# Mutating an antibody Fv against a HypC-family chaperone

The target was a bacterial HypC/HybG/HupF family hydrogenase formation chaperone.

Target sequence: MCLAVPLEIKEILDNERAVAIQGSAEMEINISLVENPAAGDFVIVHAGFAIETLDIIEAEARLDLFKEMTTE

Starting Fv, with heavy (HC) and light (LC) variable domains each numbered sequentially: VH: EVQLQQSGAELVKPGASVKLSCTASGFALIRYAMHWVKQRPEQGLEWIGRILPKSGNTKYDPKFQGKATITADTSSNTAYLQLSSLTSEDTAVYYCARDTSMKYWGQGTTLTVSS VL: DIVLTQSQKFMSTSVGDRVSVTCKASQNVRTDLAWYQQKPGQSPKALIYSASIRMSGVPDRFTGSGSGTDFTLTISNVQSEDLAEYFCQQEHGFPYTFGGGTKLEIK

A model of the two together, with the target as the first chain:
Amino acid sequence: MCLAVPLEIKEILDNERAVAIQGSAEMEINISLVENPAAGDFVIVHAGFAIETLDIIEAEARLDLFKEMTTE
Amino acid sequence: EVQLQQSGAELVKPGASVKLSCTASGFALIRYAMHWVKQRPEQGLEWIGRILPKSGNTKYDPKFQGKATITADTSSNTAYLQLSSLTSEDTAVYYCARDTSMKYWGQGTTLTVSS
Amino acid sequence: DIVLTQSQKFMSTSVGDRVSVTCKASQNVRTDLAWYQQKPGQSPKALIYSASIRMSGVPDRFTGSGSGTDFTLTISNVQSEDLAEYFCQQEHGFPYTFGGGTKLEIK
């Protein structure tokens, strides 16, 4: 099963760029492919691009599943 | 251009509540974290909390839990700070600021709590 | 809470001098530190974010450095308009916190 771990948008830099976070890791991503990105959104990132925005309930469910798969 | 216009000075009595506003222009409020900061001459700058306007999620400094309520109305592009059960300790200048790094600040609103 | 200490509350300098404002964090904040300038009667203005990155429009004479727990704002070739109070602020963890401030006087 391929699990895509969501990243949270920490900060919008401009129309095309944002800082995204997962845990303590931060990375700059391109947000030009998603509509109306906002701080606090969870996104799926592929090759440095946000390709899908998740609502908070779906993002939390995926993060919970990821935690179960990677822990004891 | 990014601007944050805050509501005017307030003079209120102890025990009352007040709601301060911060209206954004040059950007859509829904996209950015919005913070509130309290400043008193002897206590410096204190972070009150922030809201993510799209989701409505808030975080507060524990010192302001129960005192402060941060809200946002994305249709009017305005963030709000409500302060309840006012005391003289709430006399201060209050700022709103945009972004996680608080890069843009409003002009401040002076609140005076006096009997 | 992460405590930020600015050990010098007041500093006095002259036009053309170089001055360093220090900020020490009570724990590792990586580079999640910002610097603000507040001139008398004005709101704070962001100068530096991520420890060392200047905001657009901030003169090159303002330089941020450091990581972890020890941070410095250096002002080279001080100008009379640099009369202000300077604050550090961490964005590493909630609640966000500010340093106590350093007031810079220009002789």

All structures and binding effects were computed rather than measured.

## HC T100A

HC T100, in CDR-H3, lay against target K10 and hydrogen-bonded to its backbone. With alanine in place, the binder was predicted to bind more tightly, and the mutation was kept.

A100 still touched K10, whose hydrogen bond now came from the LC E91 backbone, while HC K54 lost one to target N36. The smaller side chain may have let K10 settle nearer the light chain.

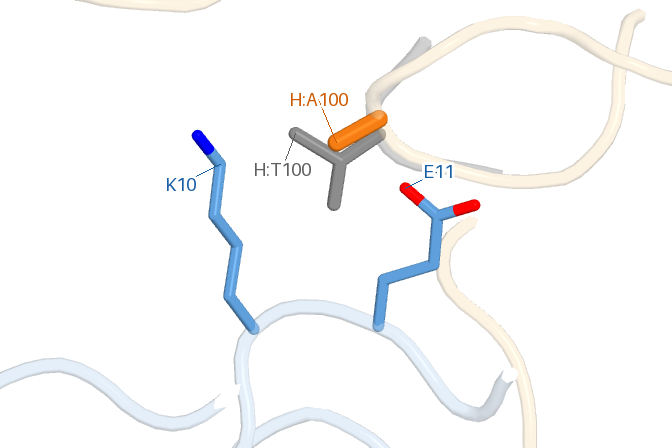
HC T100A beside target K10 and E11, with the old side chain gray, the new one orange and target residues blue. Each close-up shows one of several predicted models, with close polar atoms joined by dashes; some don't hold up in repeat predictions, and the text doesn't count them.

## HC I30Y + HC L52W

HC I30, in CDR-H1, grazed target A38, and HC L52, in CDR-H2, rested on target A39. According to the model, this pair likely diminished binding, so it was dropped.

Y30 hydrogen-bonded to target N36 and W52 reached target G40, but the new bond between LC E91 and target K10 disappeared. The two bulky rings may have shifted the binder.

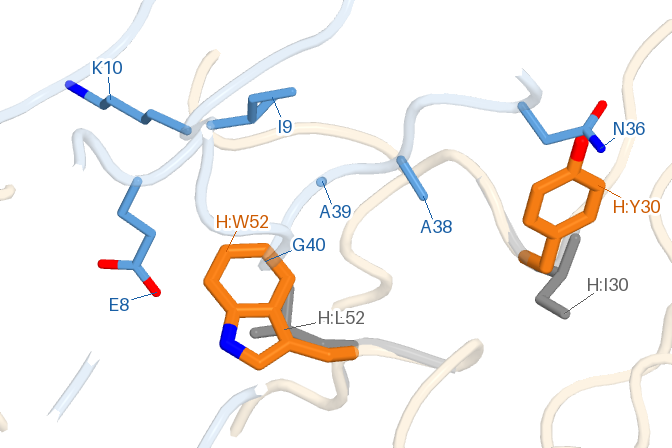
HC I30Y + HC L52W with target E8–K10, N36 and A38–G40.

## HC A33W

HC A33, in CDR-H1, made marginal contact with target A39. Of the best design so far and this mutant, the better predicted binder was the former, by a wide margin.

The mutant could not be placed reliably on the target, probably because an indole ring needed more room than this site offered.

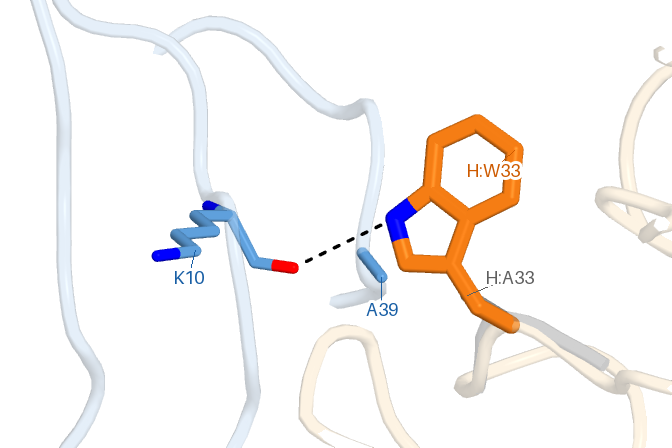
HC A33W with target K10 and A39.

## HC K54Y

HC K54, in CDR-H2, lay along target A38 and formed a salt bridge with target D41. Its replacement by tyrosine brought a steep decline in predicted binding and was rejected.

No dependable binding mode emerged. A neutral, rigid ring presumably could not replace a flexible cation beside the aspartate.

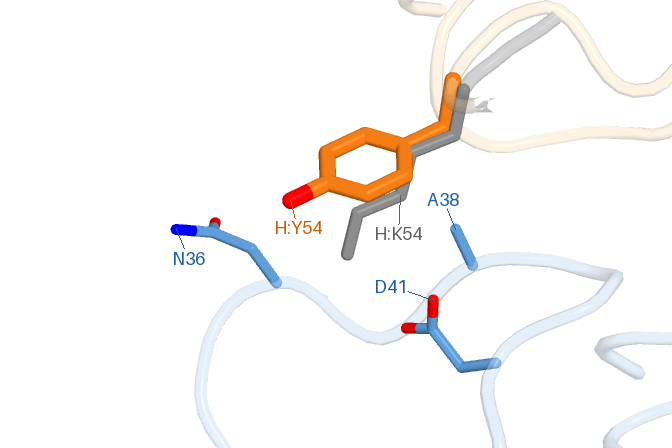
HC K54Y overlaid on the earlier design's pose, with target N36, A38 and D41.

## HC A33S + HC K103R

HC A33 brushed target A39, while HC K103, in CDR-H3, formed a salt bridge with target E11. Together, the mutations amounted to a predicted gain for binding, and both were carried forward.

S33 remained a marginal contact. R103 kept the salt bridge, hydrogen-bonded to the backbone of target I12 and L13, and leaned on L13. Arginine's additional donors offered a plausible explanation, although neither mutation was tested alone.

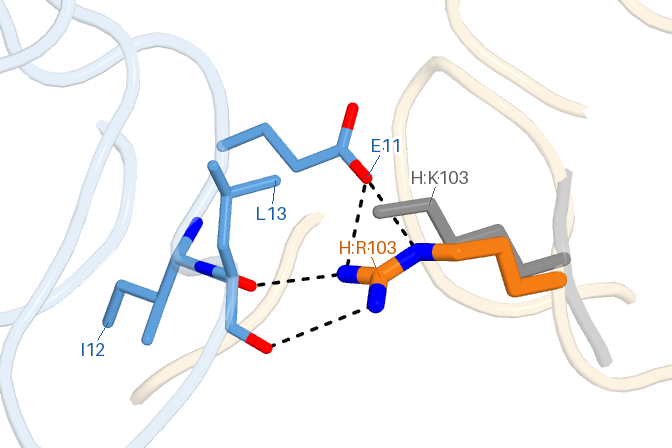
HC K103R with target E11, I12 and L13.

## HC R31N + LC R30L

HC R31, in CDR-H1, touched target A38 and hydrogen-bonded to the backbone of target P37 and A39. LC R30, in CDR-L1, bonded to the backbone of target S24. Applied to the best design so far, the pair strongly disfavored modelled binding and was discarded.

N31 retained the A38 contact and the main-chain bond to A39 but lost P37, and L30 only skimmed S24. Either lost hydrogen bond could have been responsible.

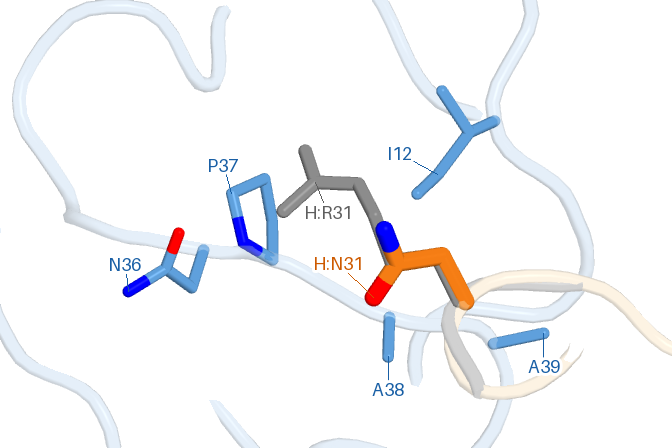
HC R31N with target I12 and N36–A39.

## LC Y96Q

LC Y96, in CDR-L3, just reached target K10. With glutamine there, the binder was expected to bind about as before, and tyrosine stayed.

Q96 made no lasting contact, while HC R31 gained one with target I12. The ring had apparently contributed little.

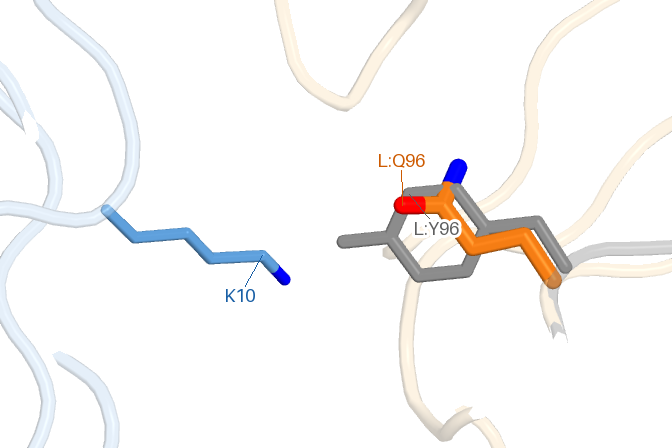
LC Y96Q with target K10.

## HC S101R + LC R30K

HC S101, in CDR-H3, hydrogen-bonded to target E11 through both side-chain and backbone contacts, and LC R30 bonded to target S24. The model indicated that these mutations likely weakened binding greatly, and neither was kept.

R101 exchanged the hydrogen bonds for a salt bridge with E11, and K30 still bonded to S24. However, HC R103 lost target L13, and LC E91 lost its backbone bond to target K10. A second arginine near E11 may have crowded out a precise arrangement.

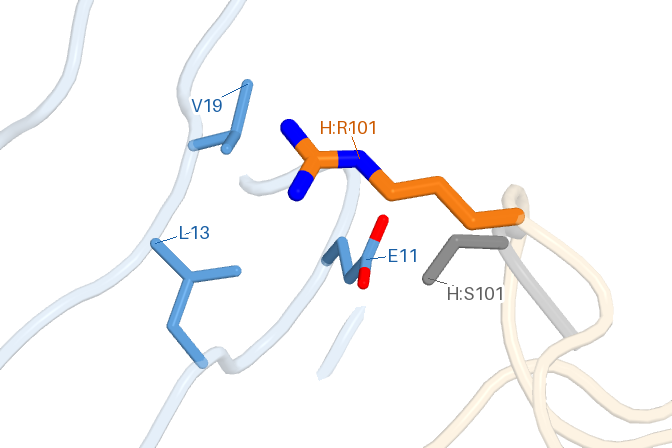
HC S101R with target E11, L13 and V19.

## HC I30K + HC R103Y

HC I30 sat at the edge of target A38, whereas HC R103 engaged target E11, I12 and L13. Between this mutant and the best design so far, the prediction heavily favored the latter.

The mutant's placement was uncertain. Losing the charge partner of E11 seemed the likelier cause, though K30 could have contributed.

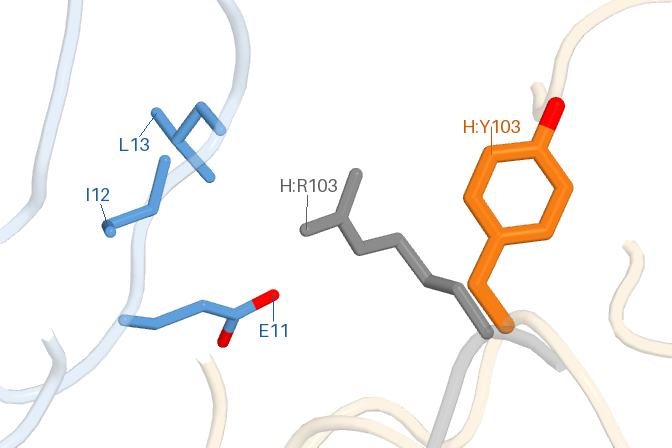
HC R103Y overlaid on the earlier design's pose, with target E11, I12 and L13.

## HC R31P + HC Y32V

HC R31 held the target's P37–A39 loop, and neighboring HC Y32 rested against target I12. Changing both caused a large fall in computed binding, so the original residues stayed.

The model found no convincing complex. Proline lacks a backbone NH and restricts loop shape, while valine has less reach than tyrosine, so either could have disrupted CDR-H1's fit.

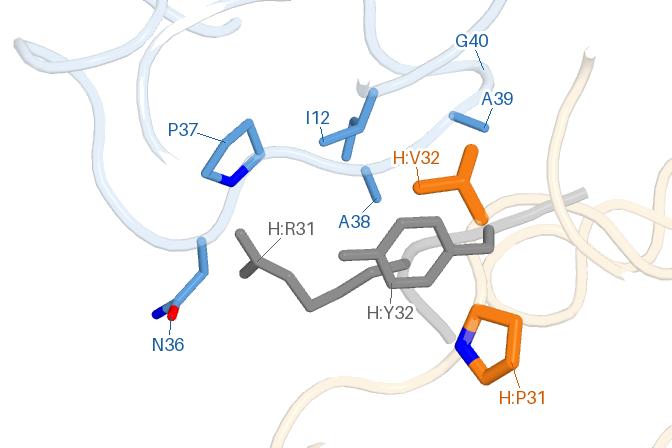
HC R31P + HC Y32V overlaid on the earlier design's pose, with target I12 and N36–G40.

## HC L52Y + LC E91A

HC L52 touched target A39. LC E91, in CDR-L3, made a salt bridge and a backbone hydrogen bond with target K10, but also lay near the like-charged target E11. The combination counted as a predicted gain, and this mutant became the best design so far.

Y52 lay across target E8, A39 and G40 and hydrogen-bonded to E8. A91 kept the backbone bond, shedding both the salt bridge and the repulsion. These changes together apparently outweighed the contacts that HC R31 lost with target A38 and HC R103 with target L13.

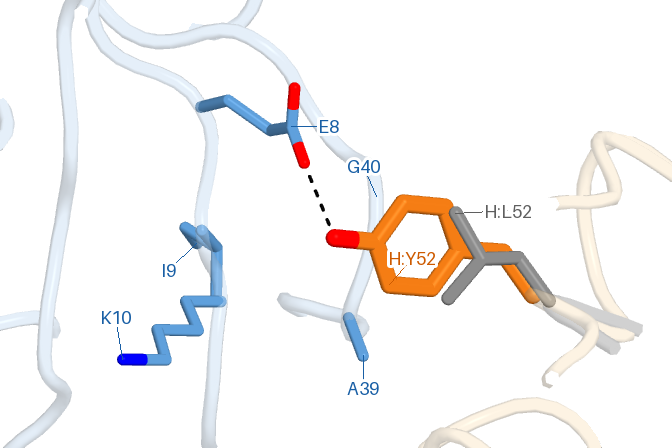
HC L52Y with target E8–K10, A39 and G40.

## HC Y52W

HC Y52 covered target E8, A39 and G40, with a hydrogen bond to E8. Introducing tryptophan strongly disfavored predicted binding, and tyrosine was retained.

W52 covered the same residues without that bond, and small contact gains by HC R31 and R103 did not compensate. This suggested that tyrosine's hydroxyl, or its narrower shape, mattered more than aromatic area.

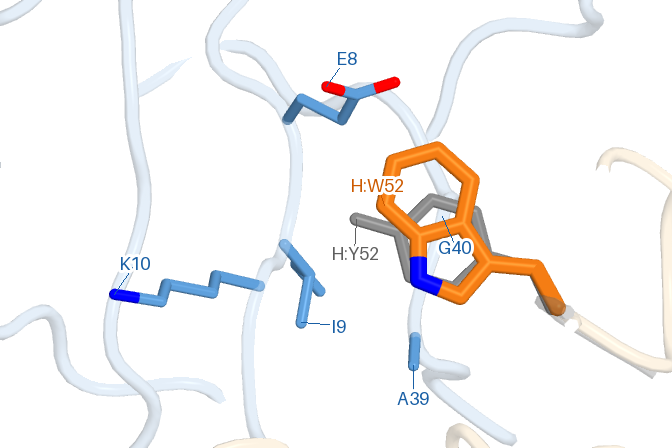
HC Y52W with target E8–K10, A39 and G40.

## HC I30M + LC I53T

HC I30 scarcely met target A38, and LC I53, in CDR-L2, had no persistent contact. Once mutated, the binder was predicted to hold the target much as before, and the pair was set aside.

M30 and T53 remained just as peripheral, which probably explained the tolerance.

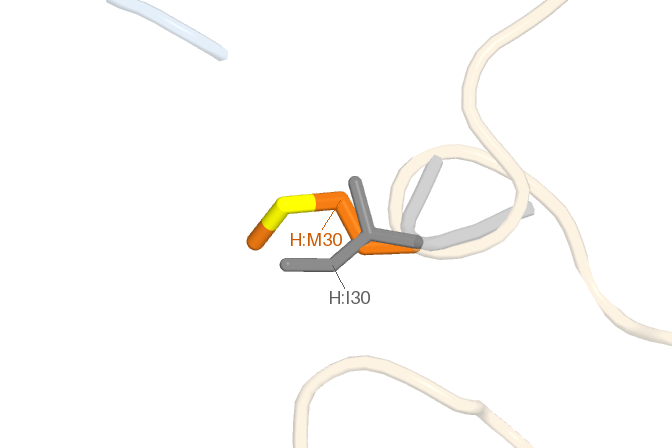
HC I30M, with no target residue near enough to be drawn.

## HC I30V + HC Y52D

HC I30 bordered target A38, while HC Y52 spanned target E8, A39 and G40. By the model's account, this pair likely reduced binding severely, and it was dropped.

No trustworthy pose was obtained. Aspartate was the stronger suspect, since it removed the ring and introduced a negative charge near E8.

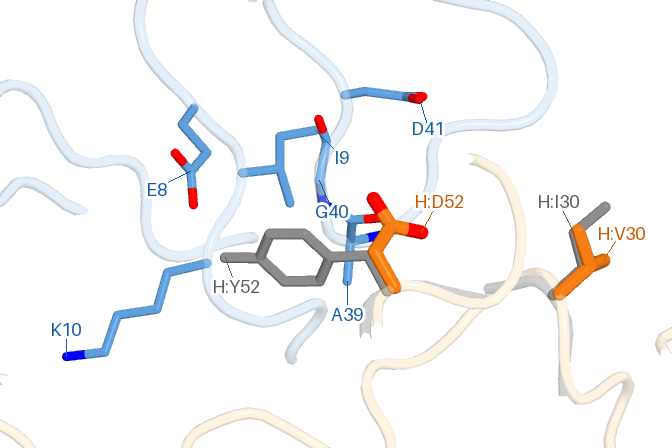
HC I30V + HC Y52D overlaid on the earlier design's pose, with target E8–K10 and A39–D41.

## HC R103N + LC D32I

HC R103 paired with target E11 and bonded to the target I12 backbone. LC D32, in CDR-L1, paired with target K10 but sat near the acidic target E26. Of the two designs, the best so far remained much the stronger predicted binder.

N103 hardly reached E11, and I32 rested against E26. Losing two salt bridges probably cost more than relieving one repulsion returned.

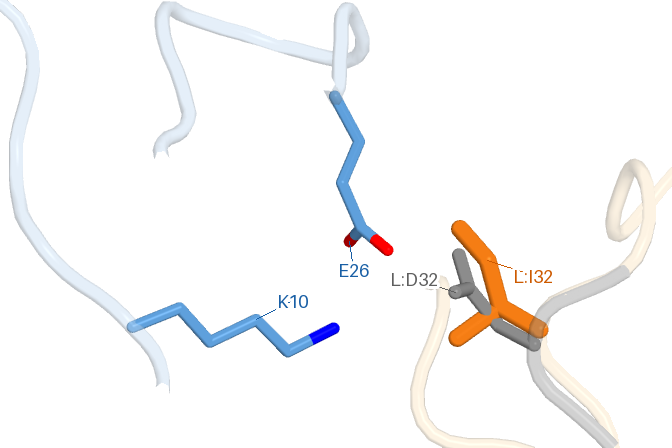
LC D32I with target K10 and E26.

## LC H92S

LC H92, in CDR-L3, lightly touched target S24. Changing it to serine left computed binding essentially unchanged, so histidine stayed.

S92 had no stable contact, and LC R30 gained a salt bridge with target E26 to no evident benefit.

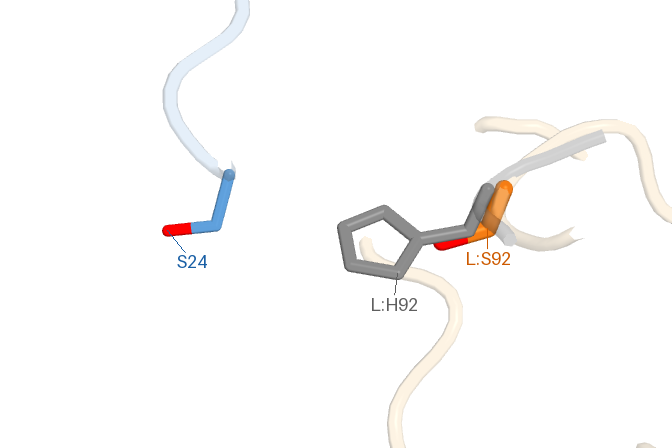
LC H92S with target S24.

## The final design

The best design overall carried HC A33S + HC L52Y + HC T100A + HC K103R + LC E91A. Its interface was modelled with confidence, and its predicted binding far exceeded that of the starting Fv.

Final sequence: VH: EVQLQQSGAELVKPGASVKLSCTASGFALIRYSMHWVKQRPEQGLEWIGRIYPKSGNTKYDPKFQGKATITADTSSNTAYLQLSSLTSEDTAVYYCARDASMRYWGQGTTLTVSS VL: DIVLTQSQKFMSTSVGDRVSVTCKASQNVRTDLAWYQQKPGQSPKALIYSASIRMSGVPDRFTGSGSGTDFTLTISNVQSEDLAEYFCQQAHGFPYTFGGGTKLEIK

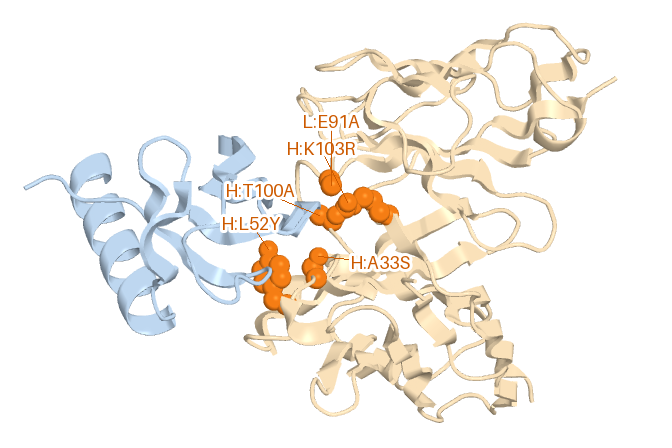
The final complex, with the target pale blue, the binder pale orange and side chains that differ from the start as orange spheres.

## What this target wants

Along the target's E8–I12 strand, the predictions favored small side chains beside longer polar ones. Target K10 was met by alanines at HC 100 and LC 91 and an aspartate at LC 32. Target E11 was met by serine at HC 101 and arginine at HC 103, while HC Y32 covered I12.

Around target P37–D41, they favored arginine at HC 31 for backbone hydrogen bonds, a small residue at HC 33, lysine at HC 54 opposite D41, and tyrosine at HC 52 reaching across to E8. Several of these preferences rested on paired mutations and were therefore less certain.

The predictions argued against tryptophan at HC 33 or 52, acid at HC 52, bulk at HC 101, proline at HC 31, and loss of positive charge at HC 54 or 103. The peripheral mutations tried at LC 53, 92 and 96 made little predicted difference.